Student: The target is a DUF192 domain-containing protein from Eubacteriales, and the site mixes greasy side chains with charged groups and backbone. How does a nanobody cover the greasy parts without burying polar groups unpartnered?

The target sequence: MKELKVVNKRNSMFIGNVRIANKFTTRLKGLLGSSPLSSFQGLLIKPCKQVHTIGMRYSISIWYVDQKLRIVRIIDDLEPFKISPYVGDSHLIIEFPSKWAEITGSQEGDLLDVYI

The starting nanobody: EVQLVESGGGLVQPGGSLRLSCAASGRTSSIEVMAWFRQAPGQEREFVAGIQWSNGRTLYADSVRGRFTNSRDNSKNTLYLQMNSLRAEDTAVYYCAAYTVVYGPRSASGDDLDYWGQGTLVTVSS

This is the structural model for those sequences.
């Protein structure tokens, strides 16, 4: 299963291993149940400028990231059954465990390094 | 698999009402969430309303909150969208959609959906 290693360039913090969302990865998560992501796990949705959380049972952190891999917006505690703001500059959205920006010291404007 | 068929579209005047239906067939027991999306000419597809199938809890886009009502008929595996106080900007092709796995957030443009209907055209015009 292909995962991307993500690091915050400003503070050198390892952010996590991030899988790209597709029907296969979504089906695999379904087989493992609907548990929250563990620490240092992420799910990347691309292209994406807005998400909804219908059917979820727990809060999450979502990071809007532009084409240059800059974090343009963070919602660090998005509740279930919400629709997130539309962010036109976003190229992709990464889901992380709730409060993951606070935990990793990540903030809007930070640049991400991505490795295979 | 799951098949979705929308109906109920048509031409209405501003301020009018329409009721859309989406009949689901096939492996309907696997459906976790059903939703309505719409796409106006030259625009990206956008989320309108969604419903968790097991409990009927719904979420609405801000642009339709208070005017549109999602509902379901479990015995017919049918999703309804009652659209009131229609405006010109509601003109679009409306699509019914289904998610058979819910884990994590989903794109509000619907690019990651499991199943789609063919769409039904709603035109709001004076």
């Amino acid at each position: 299963m292909k995962e991307l290693k993500v690091v915050n360039k400003r503070n050198s913090m390892f952010i996590g291993n991030v899988r790209i969302a597709n029907k296969f990865t979504t089906r695999l998560k379904g087989l493992l149940g609907s548990s929250p992501l563990s620490s240092f796990q992420g799910l990347l949705i691309k292209p994406c400028k807005q998400v909804h959380t219908i059917g979820m049972r727990y809060s999450i952190s979502i990071w809007y990231v532009d084409q240059k891999l800059r974090i343009v917006r963070i919602i660090d505690d998005l509740e279930p059954f919400k629709i997130s703001p539309y962010v036109g500059d976003s190229h992709l959205i990464i889901e992380f465990p709730s409060k993951w920006a606070e935990i990793t010291g990540s903030q809007e404007g930070d640049l991400l390094d991505v490795y295979i | 698999e799951v098949q979705l068929v929308e109906s109920g579209g048509g031409l209405v005047q501003p301020g009018g009402s329409l009721r859309l239906s989406c009949a689901a067939s096939g492996r309907t027991s696997s459906i976790e969430v059903m939703a309505w999306f719409r796409q106006a000419p030259g625009q990206e597809r956008e989320f309108v309303a969604g419903i968790q199938w097991s409990n009927g809890r719904t979420l609405y886009a801000d642009s339709v909150r208070g005017r549109f009502t999602n509902s379901r008929d479990n015995s017919k595996n049918t999703l309804y969208l009652q659209m009131n106080s229609l405006r010109a900007e509601d003109t679009a092709v409306y699509y019914c959609a289904a998610y058979t796995v819910v884990y994590g957030p989903r794109s509000a443009s619907g690019d990651d959906l499991d199943y789609w209907g063919q769409g039904t055209l709603v035109t709001v015009s004076s």

Tutor: That depends on the position. Every complex here is a computer model, so structures and binding outcomes are predictions rather than measurements. Numbering runs sequentially along each chain, without an antibody scheme. Each mutant is compared with the parent sequence, the best design so far.

Student: Is binding diminished in the Y99R mutant?

Tutor: Yes, greatly, by prediction. The binder's Tyr99, in CDR3, lies against the target's His52 and hydrogen-bonds to it. With arginine, no reliable complex emerges. A flexible, charged chain seems a poor substitute for that ring.

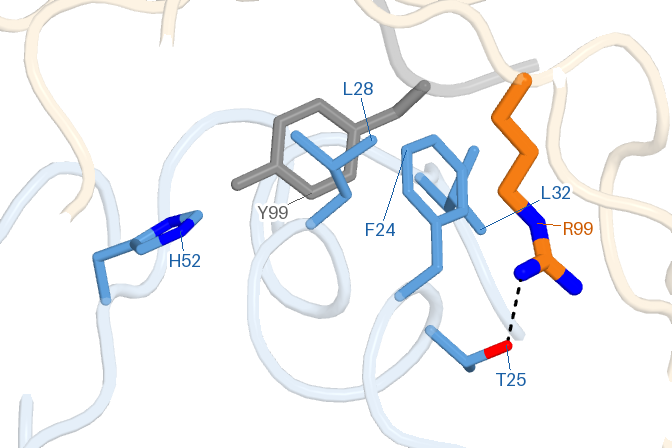
Y99R near the target's His52 and Leu28, with the old side chain gray, the new one orange and target residues blue. These views use one predicted model apiece and draw its polar contacts as dashes; the discussion ignores those that don't recur across predictions.

Student: Do V101F and L113P together push affinity up or down?

Tutor: Far down, in the model, which finds no convincing pose. In CDR3, Val101 only grazes the target's Thr26 and Gly30, and Leu113 its Lys23. Phenylalanine may crowd the site, or proline may distort the loop.

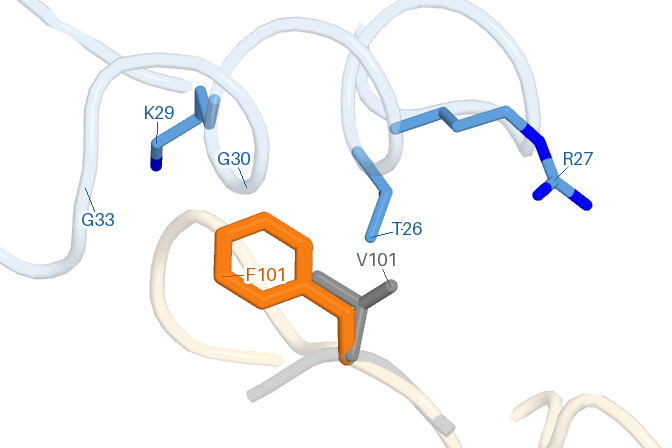
V101F, laid onto the earlier design's pose, near the target's Thr26, Arg27 and Gly30.

Student: Is G50Y worth synthesizing for tighter binding?

Tutor: No, it is predicted to bind worse. Gly50 in CDR2 hardly reaches the target's Ile54. Tyrosine packs against His52 and Ile54, but the binder's framework Phe47 loses both. The new ring apparently displaces an existing one, and a new salt bridge from the binder's Asp114 to the target's Arg27 does not compensate.

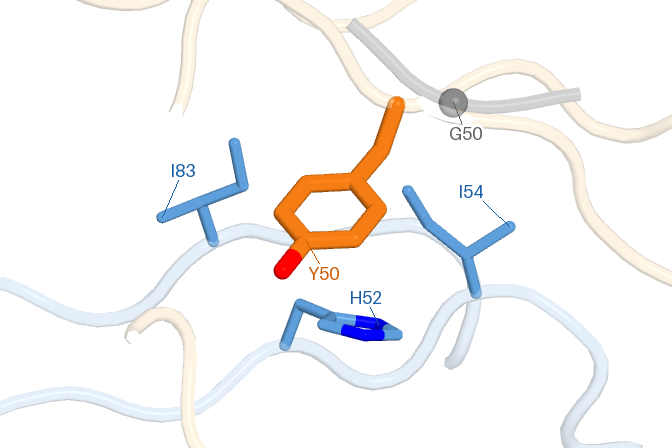
G50Y beside the target's His52, Ile54 and Ile83.

Student: Does the mutant with L59E and P105Y bind more tightly than the parent sequence?

Tutor: No, far less tightly, by prediction, with no dependable pose. Leu59 in CDR2 rests on the target's Ile54, Phe81, Lys82 and Ile83, while Pro105 in CDR3 nestles among its Val51, Met56, Ile60 and Glu95. Charge on the first patch or bulk in the second could be responsible.

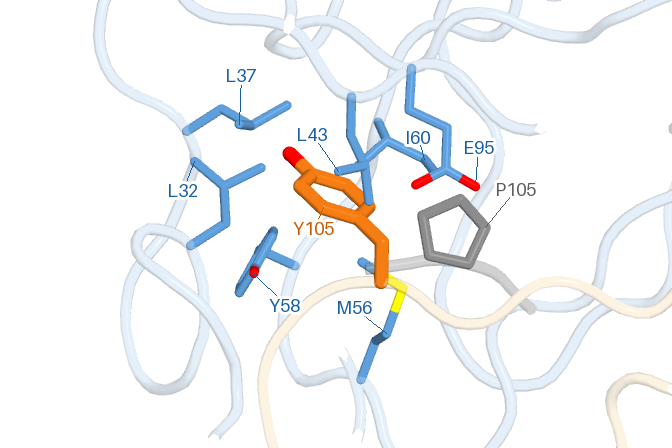
P105Y among the target's Met56, Ile60 and Glu95.

Student: Does V101E make this a weaker binder?

Tutor: No, a stronger one in the model, and it becomes the parent sequence. Valine skims the target's Thr26 and Gly30, glutamate skims Thr26 and Arg27, and the binder's Tyr103 loses the target's Ser34. These contacts don't explain the gain. Attraction to Arg27 is plausible, though no salt bridge appears.

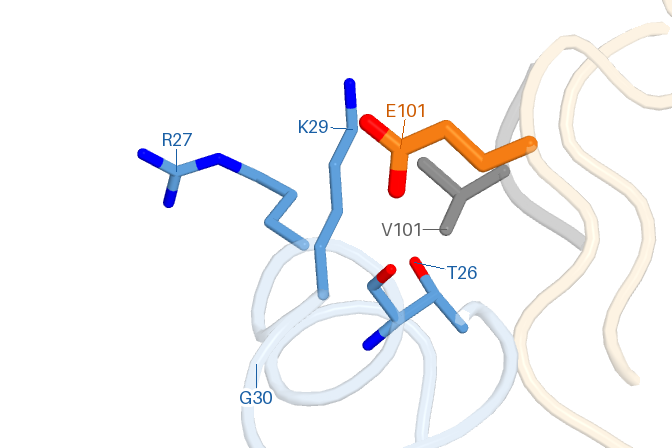
V101E near the target's Thr26, Arg27 and Lys29.

Student: With P105Y alone, does the binder become less sticky?

Tutor: Yes, predicted stickiness drops sharply, and no credible pose remains. So this change is damaging even without L59E. Proline's compact ring fits between the target's Val51, Met56 and Ile60, where tyrosine is probably too large.

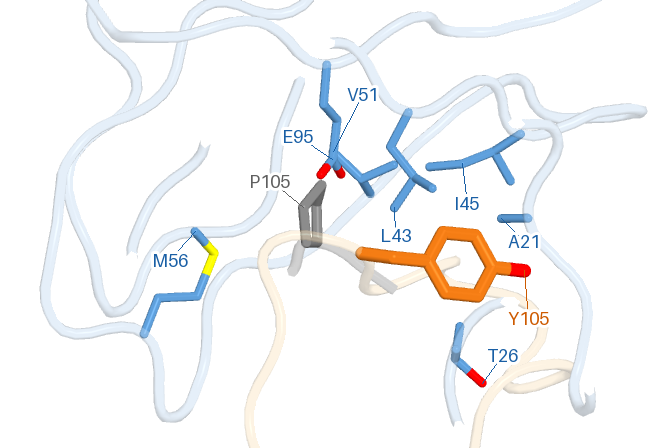
P105Y near the target's Val51, Met56 and Glu95.

Student: Is binding diminished with P105S and S107T?

Tutor: Yes, the model has it diminished. Ser105 keeps the target's Val51 and hydrogen-bonds to Glu95, but gives up proline's packing on Met56 and Ile60. Further along CDR3, Thr107 settles against the target's Cys48, which serine only brushed. The polar bond may not repay the lost hydrophobic contact.

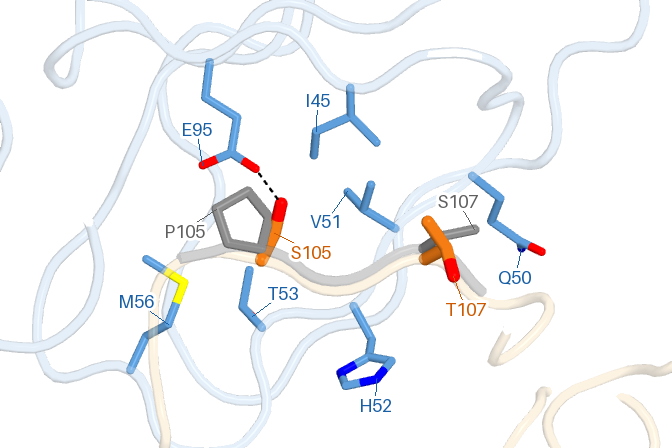
P105S and S107T near the target's Val51, Met56 and Glu95.

Student: What is your opinion of R57V with S107A, up or down?

Tutor: Steeply down, by prediction, with no trustworthy complex. Arg57 in CDR2 lies on the target's Phe81, which short valine may not reach. Alanine removes the hydroxyl of Ser107, near the target's Cys48 and Gln50. Either loss could matter.

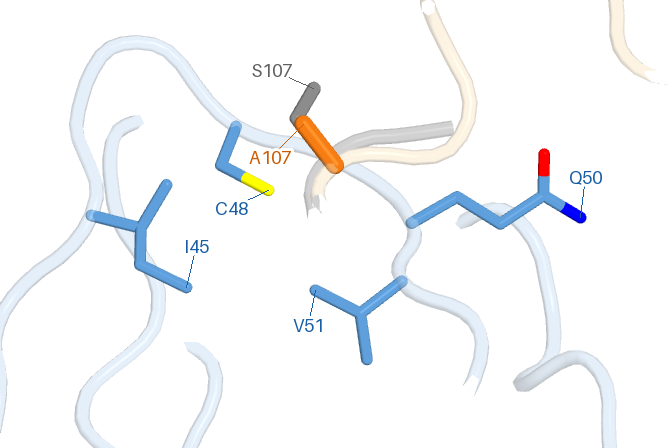
S107A near the target's Ile45, Cys48 and Gln50.

Student: Would R57F with G104L be worth making?

Tutor: No, weaker binding is expected. Phe57 keeps arginine's contact with the target's Phe81. In CDR3, Gly104 scarcely meets the target's Met56 and Glu95, whereas leucine reaches Leu37 and Leu43. The binder's Pro105 gains the target's Thr53, but Val102 loses Met56 and Tyr103 loses Thr26, suggesting that the loop shifts.

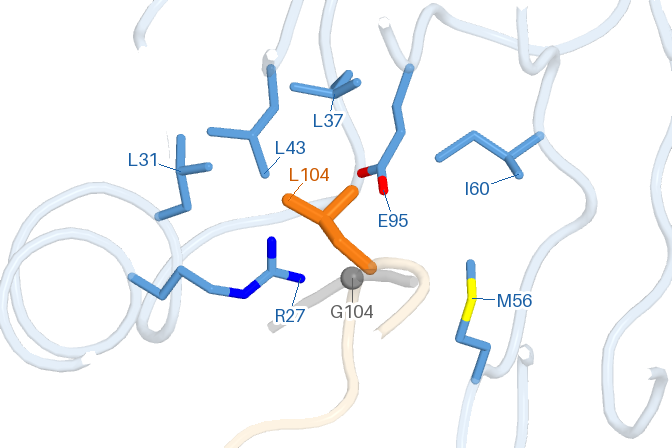
G104L among the target's Leu37, Leu43 and Met56.

Student: Do Q52E and G104Q give tighter binding than the parent sequence?

Tutor: No, modelled binding is looser. The binder's CDR2 residue 52 touches the target's Phe81 either way, and Gln104 reaches its Leu43. Tyr103 regains the target's Ser34, but the same contacts with Met56 and Thr26 vanish. The loop may need glycine's smallness at 104, although neither replacement comes alone.

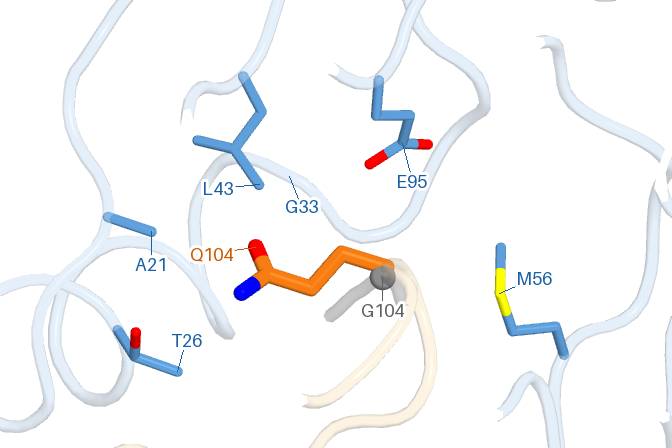
G104Q near the target's Leu43, Met56 and Glu95.

Student: Does S107T by itself weaken the binder?

Tutor: No, predicted binding is about unchanged, so the parent sequence stays. Like serine, threonine only brushes the target's Ile45, Cys48, Gln50, Val51 and His52. That points to P105S as the liability in the earlier pair.

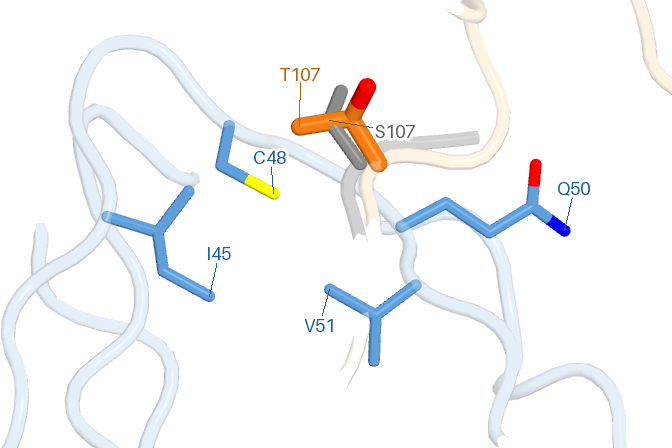
S107T beside the target's Ile45, Cys48, Gln50 and Val51.

Student: With Y103W and S107N, is the binder less sticky?

Tutor: No, it is predicted to be stickier, and both changes enter the parent sequence. Trp103 in CDR3 keeps tyrosine's contacts with the target's Thr26 and Leu43, and adds packing and a backbone hydrogen bond with Lys29. Asn107 now presses on the target's Ile45 and Cys48 and bonds to the Pro47 backbone. The broader ring and the longer polar side chain could each contribute.

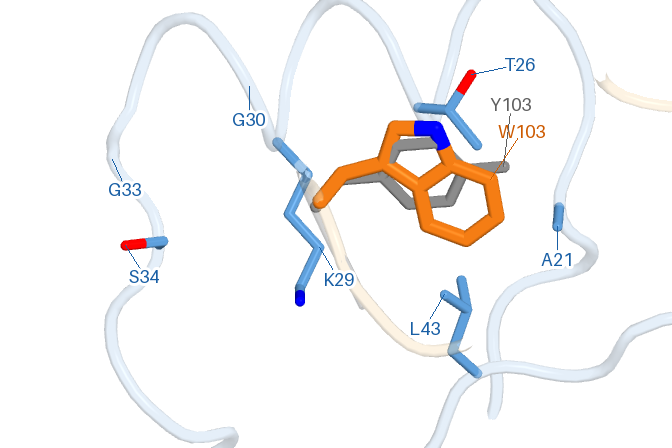
Y103W near the target's Thr26, Lys29 and Leu43.

Student: Is binding diminished by E101M with V102T?

Tutor: Yes, severely, in the model. Met101 packs against the target's Gly30 and Leu31, and Trp103 picks up its Ser34, but the negative charge near Arg27 is gone. Thr102 keeps the target's Gly55 while losing valine's contact with Met56. Removing the charge, or putting a hydroxyl beside methionine, may outweigh the new packing.

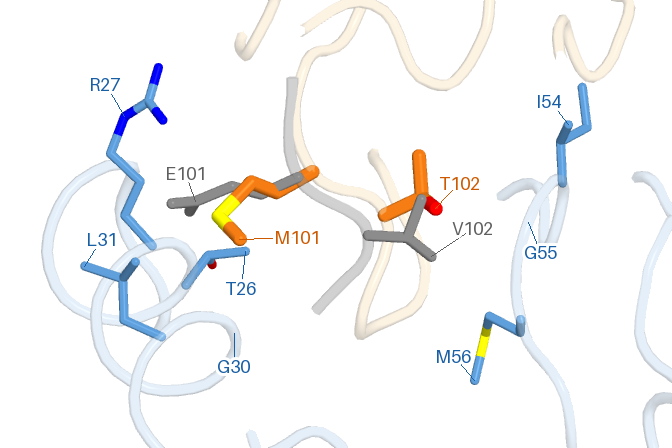
V102T and E101M near the target's Arg27, Leu31 and Met56.

Student: Which way do N107T and L113Y move affinity?

Tutor: Far up, by prediction, and both join the parent sequence. Leu113 has no steady contact, whereas tyrosine hydrogen-bonds to the target's His52. The binder's Tyr99 switches its own bond from His52 to the target's Ile54 backbone. Thr107 keeps Cys48 but drops asparagine's contacts with Ile45 and Pro47. The richer network around His52 is a plausible cause, though the two changes are not separated.

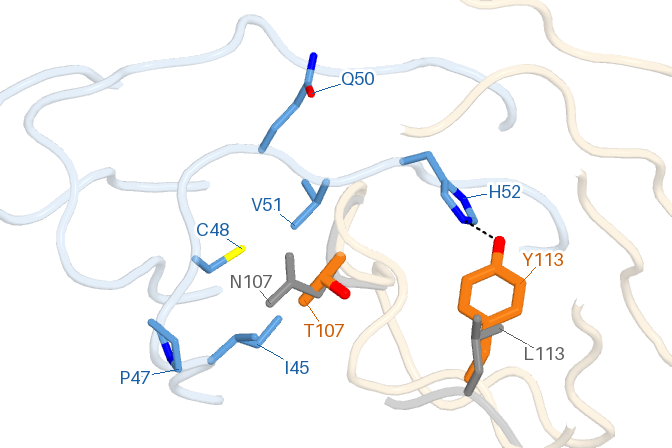
N107T and L113Y near the target's Cys48 and His52.

Student: Is the mutant with L59Y and A108W worth synthesizing?

Tutor: No, it is expected to bind far worse, with no reliable pose. Leu59 already covers the target's patch around Phe81, and Ala108 in CDR3 sits against the target's Gln50, bonded backbone to backbone. A large ring could disrupt either fit.

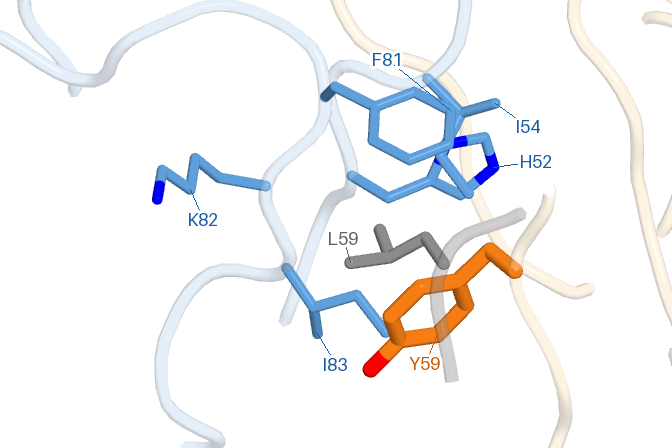
L59Y near the target's Ile54, Phe81 and Ile83.

Student: Does Y99A bind more tightly than the parent sequence?

Tutor: No, much less tightly, in the model. Tyrosine packs against the target's His52 and bonds to its Ile54 backbone, while alanine holds no steady contact. Since arginine also fares badly, the position seems to need the ring, its hydroxyl or both.

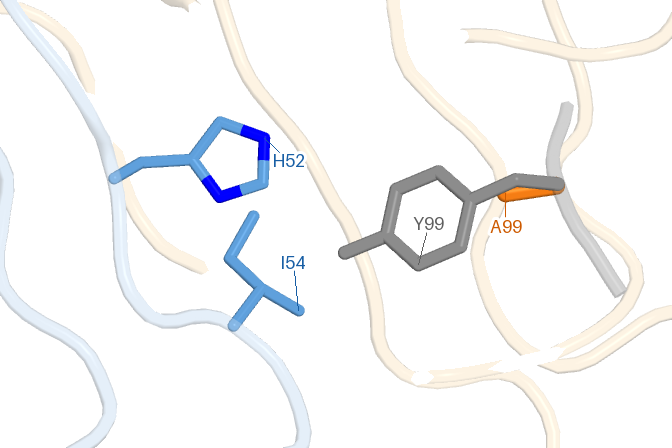
Y99A beside the target's His52 and Ile54.

Student: Do L59D and W103S make a weaker binder?

Tutor: Yes, far weaker, by prediction. Of leucine's partners on the target, Asp59 keeps only Phe81. Ser103 retains its packing and backbone bond with the target's Lys29 but loses Thr26, Leu43 and Ile45. Both changes strip away hydrophobic contact, which probably explains the drop.

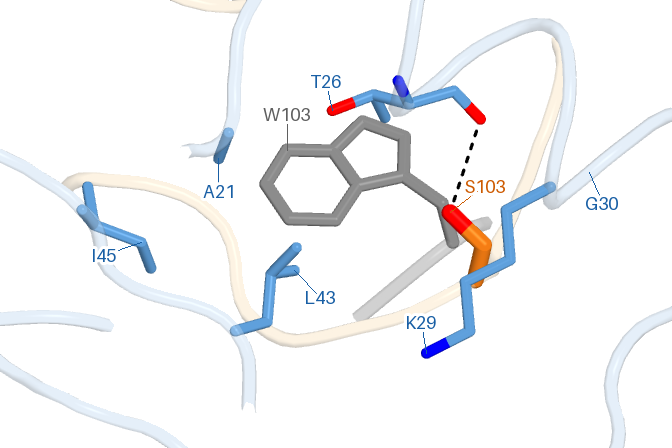
W103S near the target's Thr26, Lys29, Leu43 and Ile45.

Student: Which design is best overall?

Tutor: The one carrying V101E, Y103W, S107T and L113Y. It has a confidently modelled interface and is predicted to bind far better than the start.

Its sequence: EVQLVESGGGLVQPGGSLRLSCAASGRTSSIEVMAWFRQAPGQEREFVAGIQWSNGRTLYADSVRGRFTNSRDNSKNTLYLQMNSLRAEDTAVYYCAAYTEVWGPRTASGDDYDYWGQGTLVTVSS

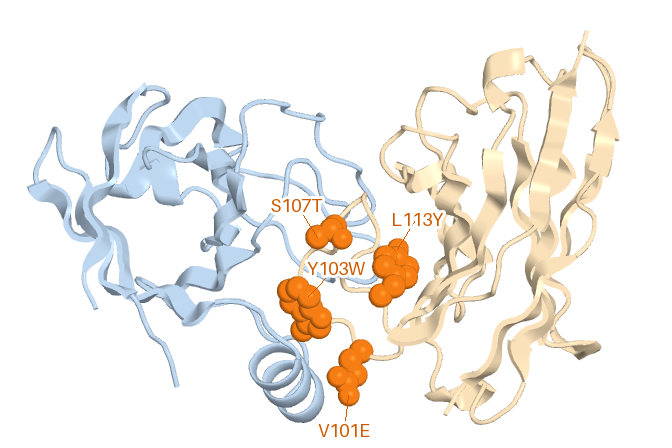
The final complex, with the target pale blue, the binder pale orange and side chains that differ from the start as orange spheres.

Student: So what does this target want from a binder?

Tutor: The predictions favor hydrophobic side chains of fitting size, anchored by hydrogen bonds. The binder's Val33, Phe47 and Leu59 cover the target's Ile54, with Leu59 and Arg57 resting on Phe81. In CDR3, they favor valine at 102 and compact proline at 105 against the target's Met56, and a broad aromatic at 103 against its Thr26, Lys29 and Leu43. The binder's Arg106 and Ala108 pair with the backbone of the target's His52 and Gln50, while tyrosines at 99 and 113 flank His52. Glutamate suits 101, near the target's Arg27, and a modest polar residue suits 107.

The predictions argue against bulk at the binder's 50 and 105 and against replacing Tyr99. Less certainly, because those changes come in pairs, they disfavor a side chain at 104, an acid at 59 and large rings at 59 or 108. New contacts that displace existing ones tend to lower predicted binding.